The target was a DUF192 domain-containing protein from a viral metagenome, and the sequence used may be only one domain of it.

Target sequence: MSAVKDGDKYTLRVGKGSRTTFQVKLAVSDEVKIRGLSGRRHMPWNEGLLFLYDSMAVQSMWMVDMMFALDIVWLNDWFEIVHITYNTPPCTTKPNCVSYDSKYKVKYAIEMNAGAAEDHGFTIGKTLYVII

Starting binder, a 77-residue minibinder: MSIVERVRRLIRRAVRESTDGEALVAIAPSEETGGPVVRIAGRIGDAGVLIDVPISREQVEAKRDLIFRLARERQEQ

Modelled complex:
């Protein structure tokens, strides 16, 4: 498999003029996407989990077994931010956890610490660039 | 020359010639046509450089995979 795989790391910029970088690890397999960040006690402020979906669709996430709150940045197939879900609290009342929808068709999502999306300049309408 | 080889060469050139030794790469709609392009941006001295390489809509996923693979290869060096 020469294709991308779970755990591949990428550095992103939000727009061409961003001063800060944001690191992501890739989640491609169903197993890793379903687990997400559940059970993790903490995550670096400048790091997130980048979900790659099989197709453009409205997607949902829930916060089951999370130990900290998240921001979710939702991206279409242009790697453009179409929606951001801020400050989703952890949920331990499975199966009654609330699901958070992308509202628009998306191809990717990035989960990060709550507050990190604003801090790193993620805003609706911006395109993420991959640094090579 | 194929589109894949042209994109690869342009990204490598942007990395080699840029002040920061890196290129910023995205797939975006063309401002002129609305169709997909691979957008390659970099800095040479004080100047910003931007190159759009038109691709077909069928090529979008493959070119995105190429961008990710090139980024991974660069980080492994």
């Amino acid at each position: 498999m020469s294709a991308v795989k779970d755990g591949d790391k990428y550095t992103l910029r939000v727009g061409k003029g961003s001063r800060t970088t944001f690191q992501v690890k890739l989640a491609v397999s169903d197993e890793v996407k379903i687990r997400g960040l559940s059970g993790r006690r903490h995550m670096p402020w400048n790091e997130g989990l980048l979900f790659l979906y099989d197709s453009m669709a409205v997607q949902s996430m829930w916060m089951v077994d999370m130990m900290f709150a998240l921001d979710i940045v939702w991206l279409n197939d242009w790697f453009e931010i179409v929606h951001i879900t801020y400050n989703t609290p952890p949920c331990t009342t499975k199966p009654n956890c609330v699901s958070y929808d992308s509202k628009y068709k998306v191809k990717y999502a990035i989960e990060m610490n709550a507050g990190a999306a604003e801090d790193h300049g993620f805003t609706i309408g911006k395109t993420l660039y991959v640094i090579i | 020359m194929s589109i894949v080889e042209r994109v690869r060469r342009l990204i490598r050139r942007a990395v080699r010639e840029s002040t920061d030794g890196e290129a910023l790469v995205a797939i975006a709609p063309s401002e002129e046509t609305g169709g997909p392009v691979v957008r390659i941006a970099g800095r040479i001295g004080d100047a910003g450089v931007l190159i759009d390489v038109p691709i077909s809509r069928e090529q979008v996923e493959a070119k995105r995979d190429l961008i990710f693979r090139l980024a991974r290869e660069r980080q492994e060096q």

The site centred on the target's last strand, which ends at Ile132. In the starting model, the binder's first strand paired with it through backbone hydrogen bonds, from Ala23 to target Ile132 and from Val25 to target Val130. The binder's first helix also reached Ile132, while its second helix covered target Val4, Tyr10 and Val130 and extended to Asp77 and Lys107. Target Trp78 lay toward the far end of the binder's first strand.

Every structure and outcome here came from computation, not measurement. Each mutant was compared with the parent sequence, meaning the best design up to that point.

In the Val25Phe mutant, predicted recognition of the target was far poorer. Binder Val25 had hydrogen bonded to the backbone of target Val130 and rested its side chain on Ile132. With phenylalanine, the complex could not be modelled reliably, so the new contacts were unknown. The ring may have been too bulky to let the strands pair. Valine was kept.

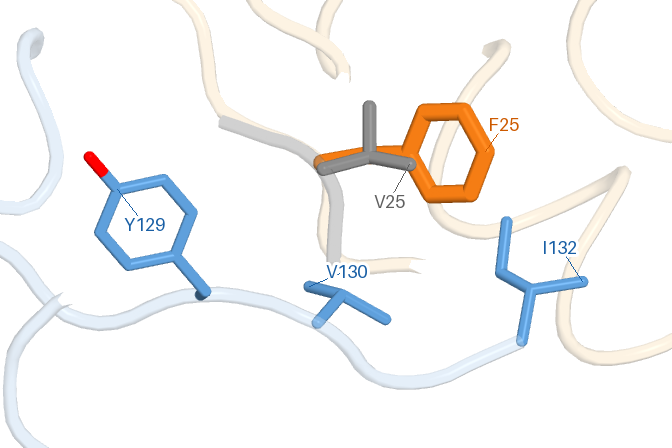
Val25Phe near target Tyr129, Val130 and Ile132, with the old side chain in gray, the new one in orange and target residues in blue. These views use one predicted model apiece and draw its polar contacts as dashes; only those that persist from model to model count as bonds in the text.

With Leu24Ala, the predicted affinity of the binder for the target rose. Leu24, on the binder's first strand, had lain against target Arg13 and Tyr129, whereas alanine touched only Tyr129 in this model. Since contact was lost, a plausible reading was that the smaller side chain let the paired strands settle with less crowding. This mutant became the parent sequence.

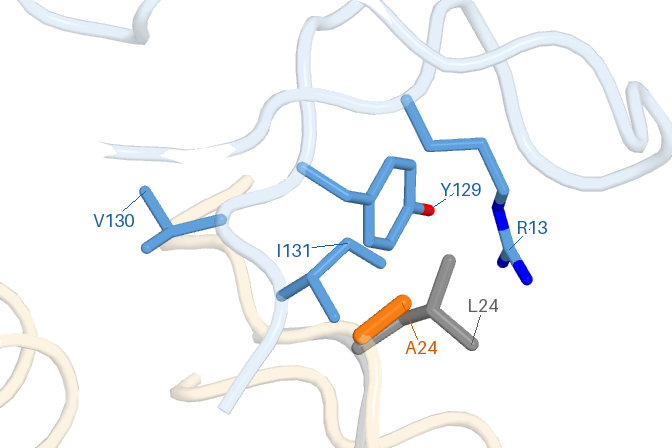
Leu24Ala beside target Arg13, Tyr129, Val130 and Ile131.

Gln75Ser roughly matched the parent sequence in predicted binding. Near the end of the binder's second helix, Gln75 had donated or shared a hydrogen bond with the backbone of target Lys9, which serine only grazed. That bond apparently contributed little. The mutation was not carried forward.

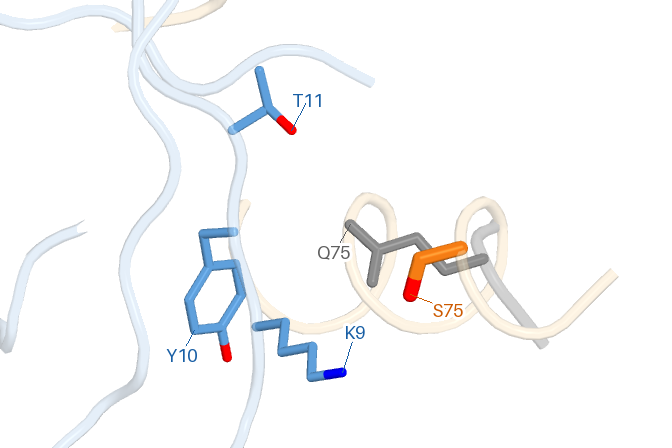
Gln75Ser beside target Lys9, Tyr10 and Thr11.

In the presence of Ala26Val/Ile27Val, modelled binding to the target appeared enhanced. On the binder's first strand, Ala26 had reached only target Tyr129, while valine also met Phe79 and Thr127. Val27 kept the contact that isoleucine had made with target Trp78. Elsewhere, binder Leu50 came against target Lys16, and binder Arg64 against Asp77. Valine suits strands, and the wider packing at position 26 was an attractive explanation, but neither mutation was tested alone. Both entered the parent sequence.

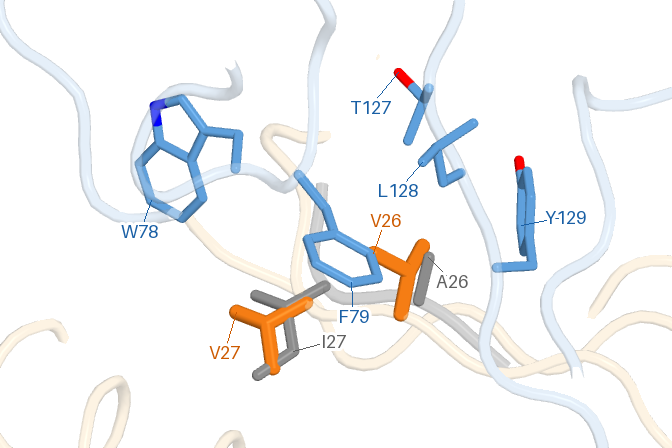
Ala26Val/Ile27Val with target Trp78, Phe79, Thr127, Leu128 and Tyr129.

Predicted affinity following Arg43Leu/Asp46His turned out essentially unchanged. Arg43, on the binder's second strand, had sat against the similarly charged target Arg19, and leucine leaned on Arg13 instead. In the following binder loop, Asp46 had made no consistent contact, and histidine just brushed target Gly17. Removing an apparent repulsion brought no net benefit in this pair, and the parent sequence stood.

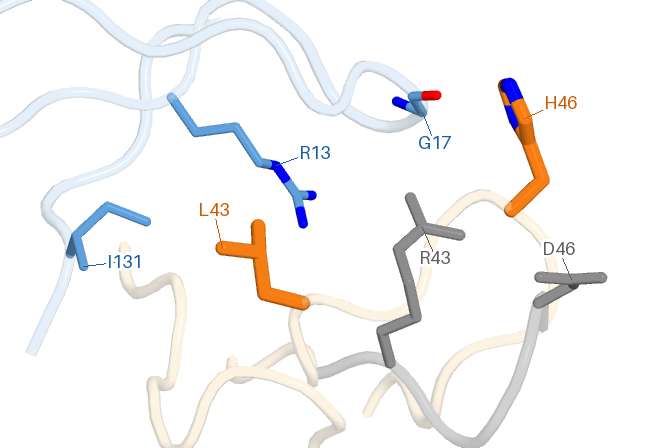
Arg43Leu/Asp46His near target Arg13, Gly17 and Ile131, with the old binder superimposed on the new pose.

In the Ala41Leu/Arg69Glu mutant, predicted recognition of the target was better. Ala41, on the binder's second strand, had had no regular partner, but leucine reached target Lys16 and Tyr129. On the second helix, Arg69 had rested on target Ala3, which glutamate scarcely reached. Binder Leu50 lost its packing with target Lys16, and binder Arg64 drew near the positive target Lys107. Leucine may have helped by covering the tyrosine ring and the aliphatic part of the lysine, although the charge reversal could also have contributed. Both mutations joined the parent sequence.

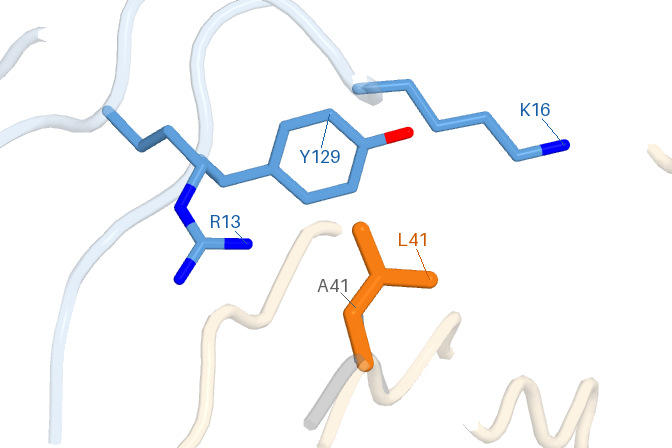
Ala41Leu with target Arg13, Lys16 and Tyr129.

With Arg43Tyr, the computed affinity stayed about where it was. Tyrosine removed the positive charge near target Arg19, lay against Arg13 and Arg19, and hydrogen bonded to the backbone of Lys16. Binder Gly45 gained a backbone hydrogen bond to target Arg19, but binder Leu41 lost Tyr129. The gains and the loss may have cancelled, or this edge may simply have mattered little, as the earlier leucine also suggested. Arg43 remained.

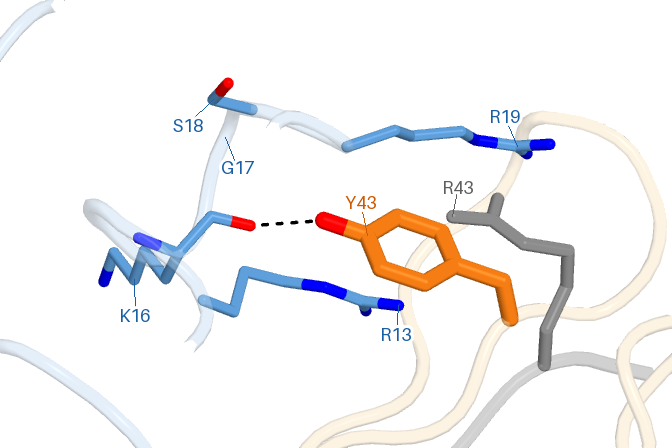
Arg43Tyr beside target Arg13, Lys16, Gly17, Ser18 and Arg19.

Val27Pro/Leu70Asp fell far short of the parent sequence in predicted binding. Binder Val27 had contacted target Trp78, and Leu70, on the second helix, had contacted Ile132. No trustworthy arrangement emerged for the mutant complex. Proline lacks the backbone NH that strands use for pairing, and aspartate would put a charge against a hydrophobic side chain, so either could have been responsible. Both were discarded.

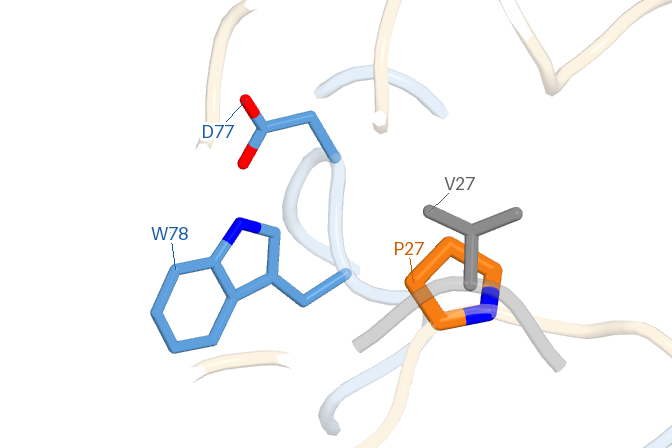
Val27Pro near target Asp77 and Trp78.

In the presence of Ile67Phe, modelled binding appeared greatly diminished. Both side chains, projecting from the binder's second helix, met target Val130. In the mutant, however, binder Phe68 picked up target Leu50, and binder Glu61 lost its salt bridge to target Lys107. The larger ring may have shifted the helix across the target surface. Isoleucine was retained.

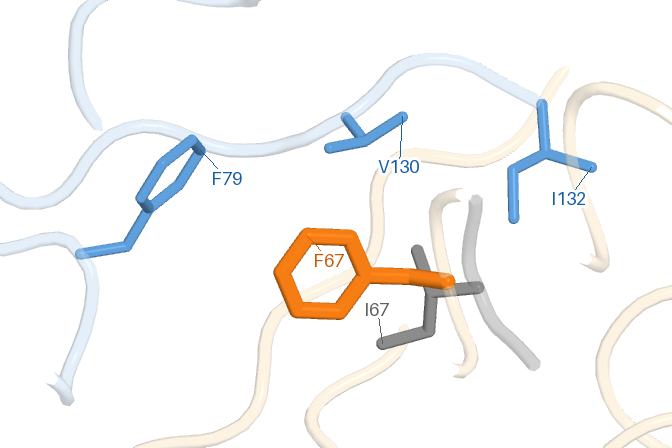
Ile67Phe with target Phe79, Val130 and Ile132.

Predicted affinity following Glu22Lys/Ala24Leu turned out lower. Glu22, in the loop before the binder's first strand, had formed a salt bridge with target Arg13. Lysine lost it while still touching Ile131. Ala24 had by then been contacting both target Arg13 and Tyr129, and leucine added Ile131. Meanwhile, binder Arg39 lost target Tyr129, and binder Val60 lost Trp78. The result agreed with the earlier preference for alanine at position 24, but the broken salt bridge was another possible cause. Neither mutation was kept.

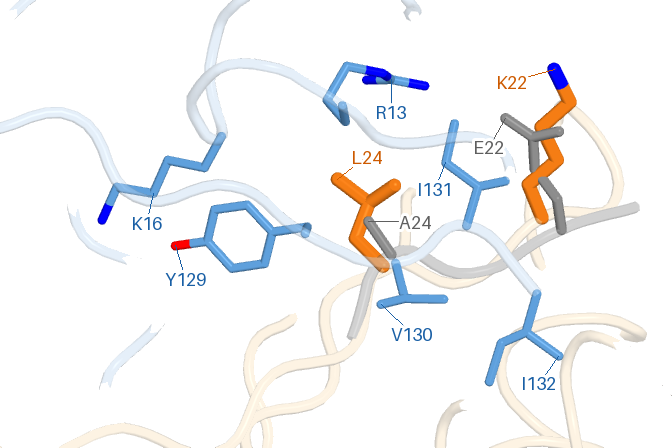
Glu22Lys/Ala24Leu with target Arg13, Lys16, Tyr129, Val130, Ile131 and Ile132.

In the Ala23Leu mutant, predicted recognition of the target was much poorer. This first-strand residue kept its backbone hydrogen bond to target Ile132, and leucine added side-chain contact with it. Binder Ala71 also came against Ile132, while binder Val15 lost it. The target's last residue was already surrounded by binder side chains, so leucine probably disturbed a pocket that had little spare room. Alanine stayed.

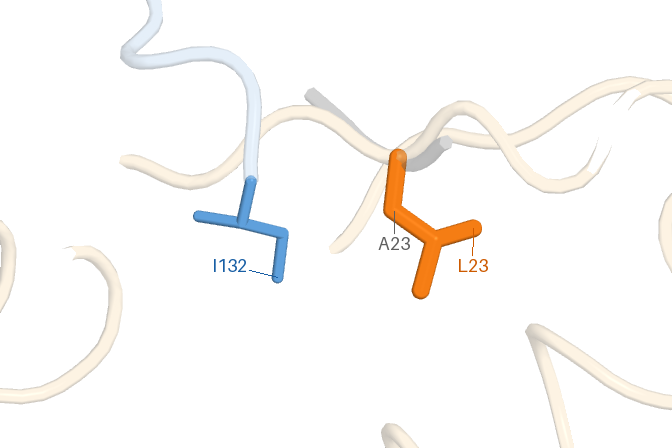
Ala23Leu next to target Ile132.

With Val15Met/Pro29Met, the predicted affinity fell. Met15, on the binder's first helix, touched target Ile132 as valine had, and Met29, on the first strand, touched Trp78 as proline had. The contacts therefore did not explain the decline. Replacing compact residues with flexible ones may have carried a cost, but the two effects could not be separated. The parent sequence was retained.

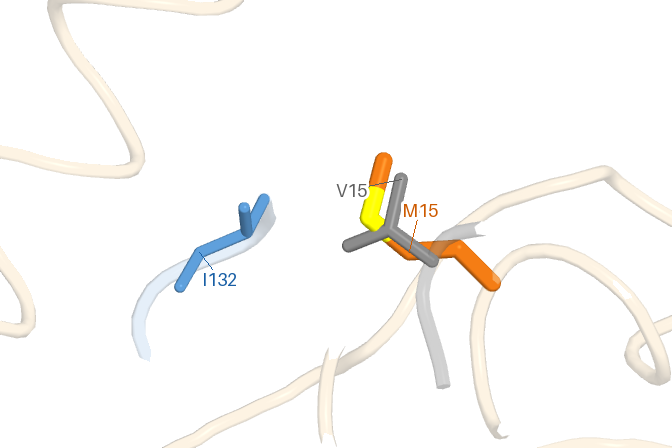
Val15Met next to target Ile132.

Val15His/Leu50Phe was about level with the parent sequence in predicted binding. His15 exchanged valine's packing on target Ile132 for a hydrogen bond to its backbone, while binder Arg74 lost its own hydrogen bond there. On the binder's third strand, Phe50 only skimmed target Lys16, as leucine had. Binder Asp20 gained a salt bridge with target Arg13. These exchanges may have balanced, and they showed that a larger, polar residue could be accommodated at position 15, at least in this pair. Neither mutation was adopted.

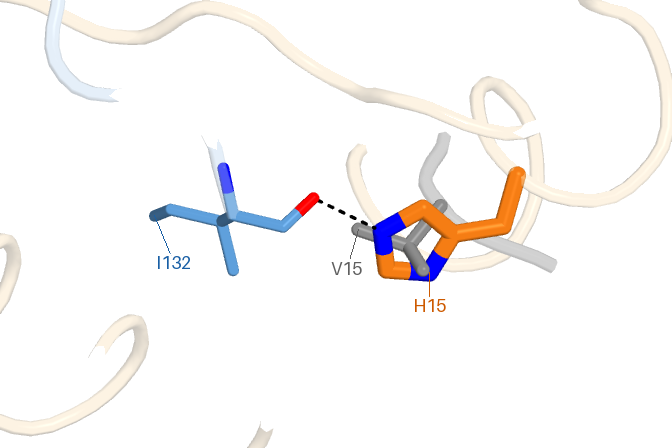
Val15His next to target Ile132.

In the presence of Gln75Ile, modelled binding appeared sharply diminished. In this parent sequence, binder Gln75 had rested on target Lys9, whereas isoleucine met Tyr10. Further back along the binder, Val60 lost target Trp78 and Arg64 lost its packing with Asp77, while Phe68 gained target Leu50. Because serine had been tolerated, losing glutamine was an unlikely cause. More probably, the branched hydrophobic side chain altered the seating of the second helix. Glutamine was kept.

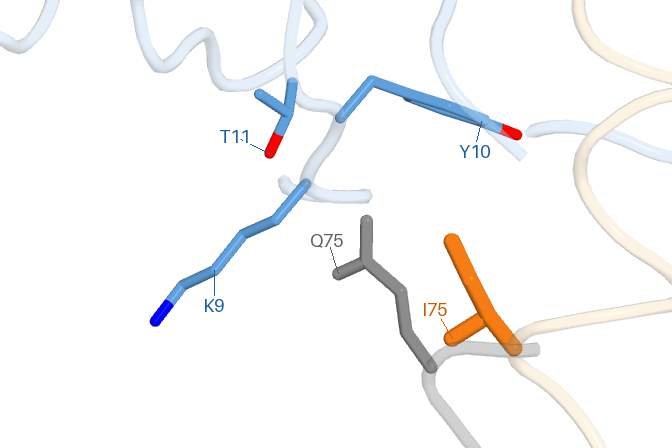
Gln75Ile beside target Lys9, Tyr10 and Thr11.

Predicted affinity following Gly21Met turned out much lower. Gly21, in the loop leading into the binder's first strand, had only grazed target Ile132, and methionine found no lasting partner. Binder Ala23 gained packing with Ile132, and Ala24 moved from target Arg13 to Ile131. Binder Leu70 lost Ile132, and binder Arg72 lost its salt bridge to target Asp8. Glycine allows backbone angles that other residues disfavor, so the loop may have needed it to position the strand. The mutation was dropped.

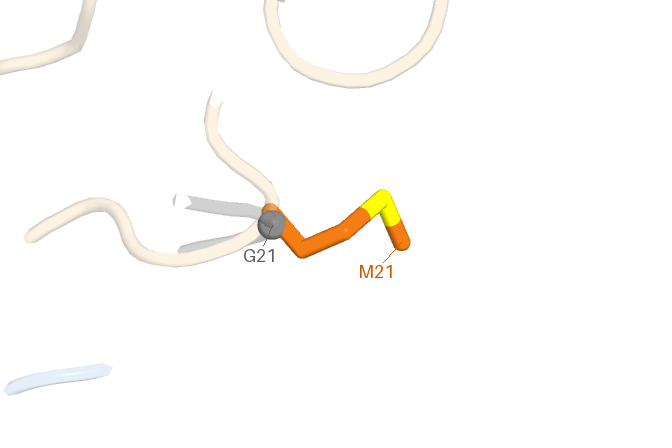
Gly21Met, with no target residue near enough to be drawn.

In the Ile11Phe/Leu41Ile mutant, predicted recognition of the target was far poorer. Phe11, on the binder's first helix, still met target Ile132, and Ile41 kept leucine's contacts with target Lys16 and Tyr129. Binder Val15, however, lost Ile132, as it had with Ala23Leu. Crowding by the ring was a reasonable inference, although the altered branching at position 41 could not be excluded. Both mutations were discarded.

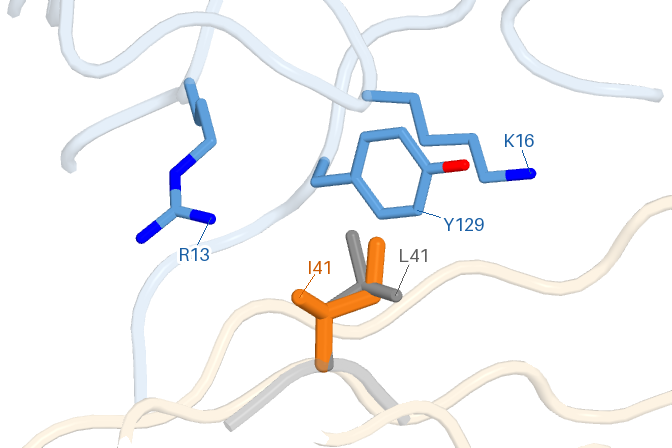
Leu41Ile with target Arg13, Lys16 and Tyr129.

The best design was therefore Leu24Ala/Ala26Val/Ile27Val/Ala41Leu/Arg69Glu. Its predicted binding was far better than that of the starting design, and its interface was modelled with confidence.

Final sequence: MSIVERVRRLIRRAVRESTDGEAAVVVAPSEETGGPVVRILGRIGDAGVLIDVPISREQVEAKRDLIFELARERQEQ

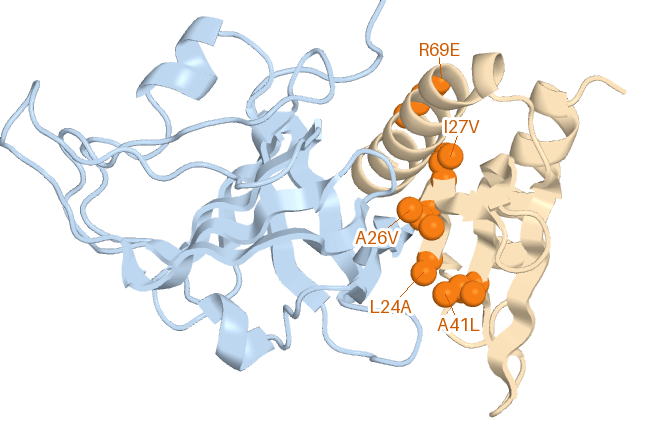
The whole final complex, with the target in pale blue, the binder in pale orange and the side chains that differ from the start as orange spheres.

The predictions favored a binder that paired with the target's last strand through the backbones of positions 23 and 25 and fitted closely around target Ile132. In the best design, binder Ile11, Val15, Val25, Leu70 and Arg74 formed that enclosure, with a small alanine at 23 and a glycine in the loop at 21. Around target Tyr129, the favored combination was alanine at 24, valine at 26 and leucine at 41, though the last two were introduced only alongside other mutations. Binder Val27, Pro29, Pro36 and Val60 covered target Trp78, Ile67 met Val130, and the untested Phe68 spanned Val4, Tyr10 and Val130. Salt bridges joined binder Glu22, Glu61 and Arg72 to target Arg13, Lys107 and Asp8, respectively, but none was tested in isolation.

The predictions disfavored phenylalanine at binder positions 25 and 67, leucine at 23, methionine at 21 and isoleucine at 75, where polar glutamine or serine served. Evidence from paired mutations also cautioned against phenylalanine at 11, proline at 27, aspartate at 70 and lysine at 22. Position 43 accepted varied side chains without benefit. Overall, the models favored compact side chains where the chains already met closely, and added hydrophobic bulk only where there was room beside target Tyr129.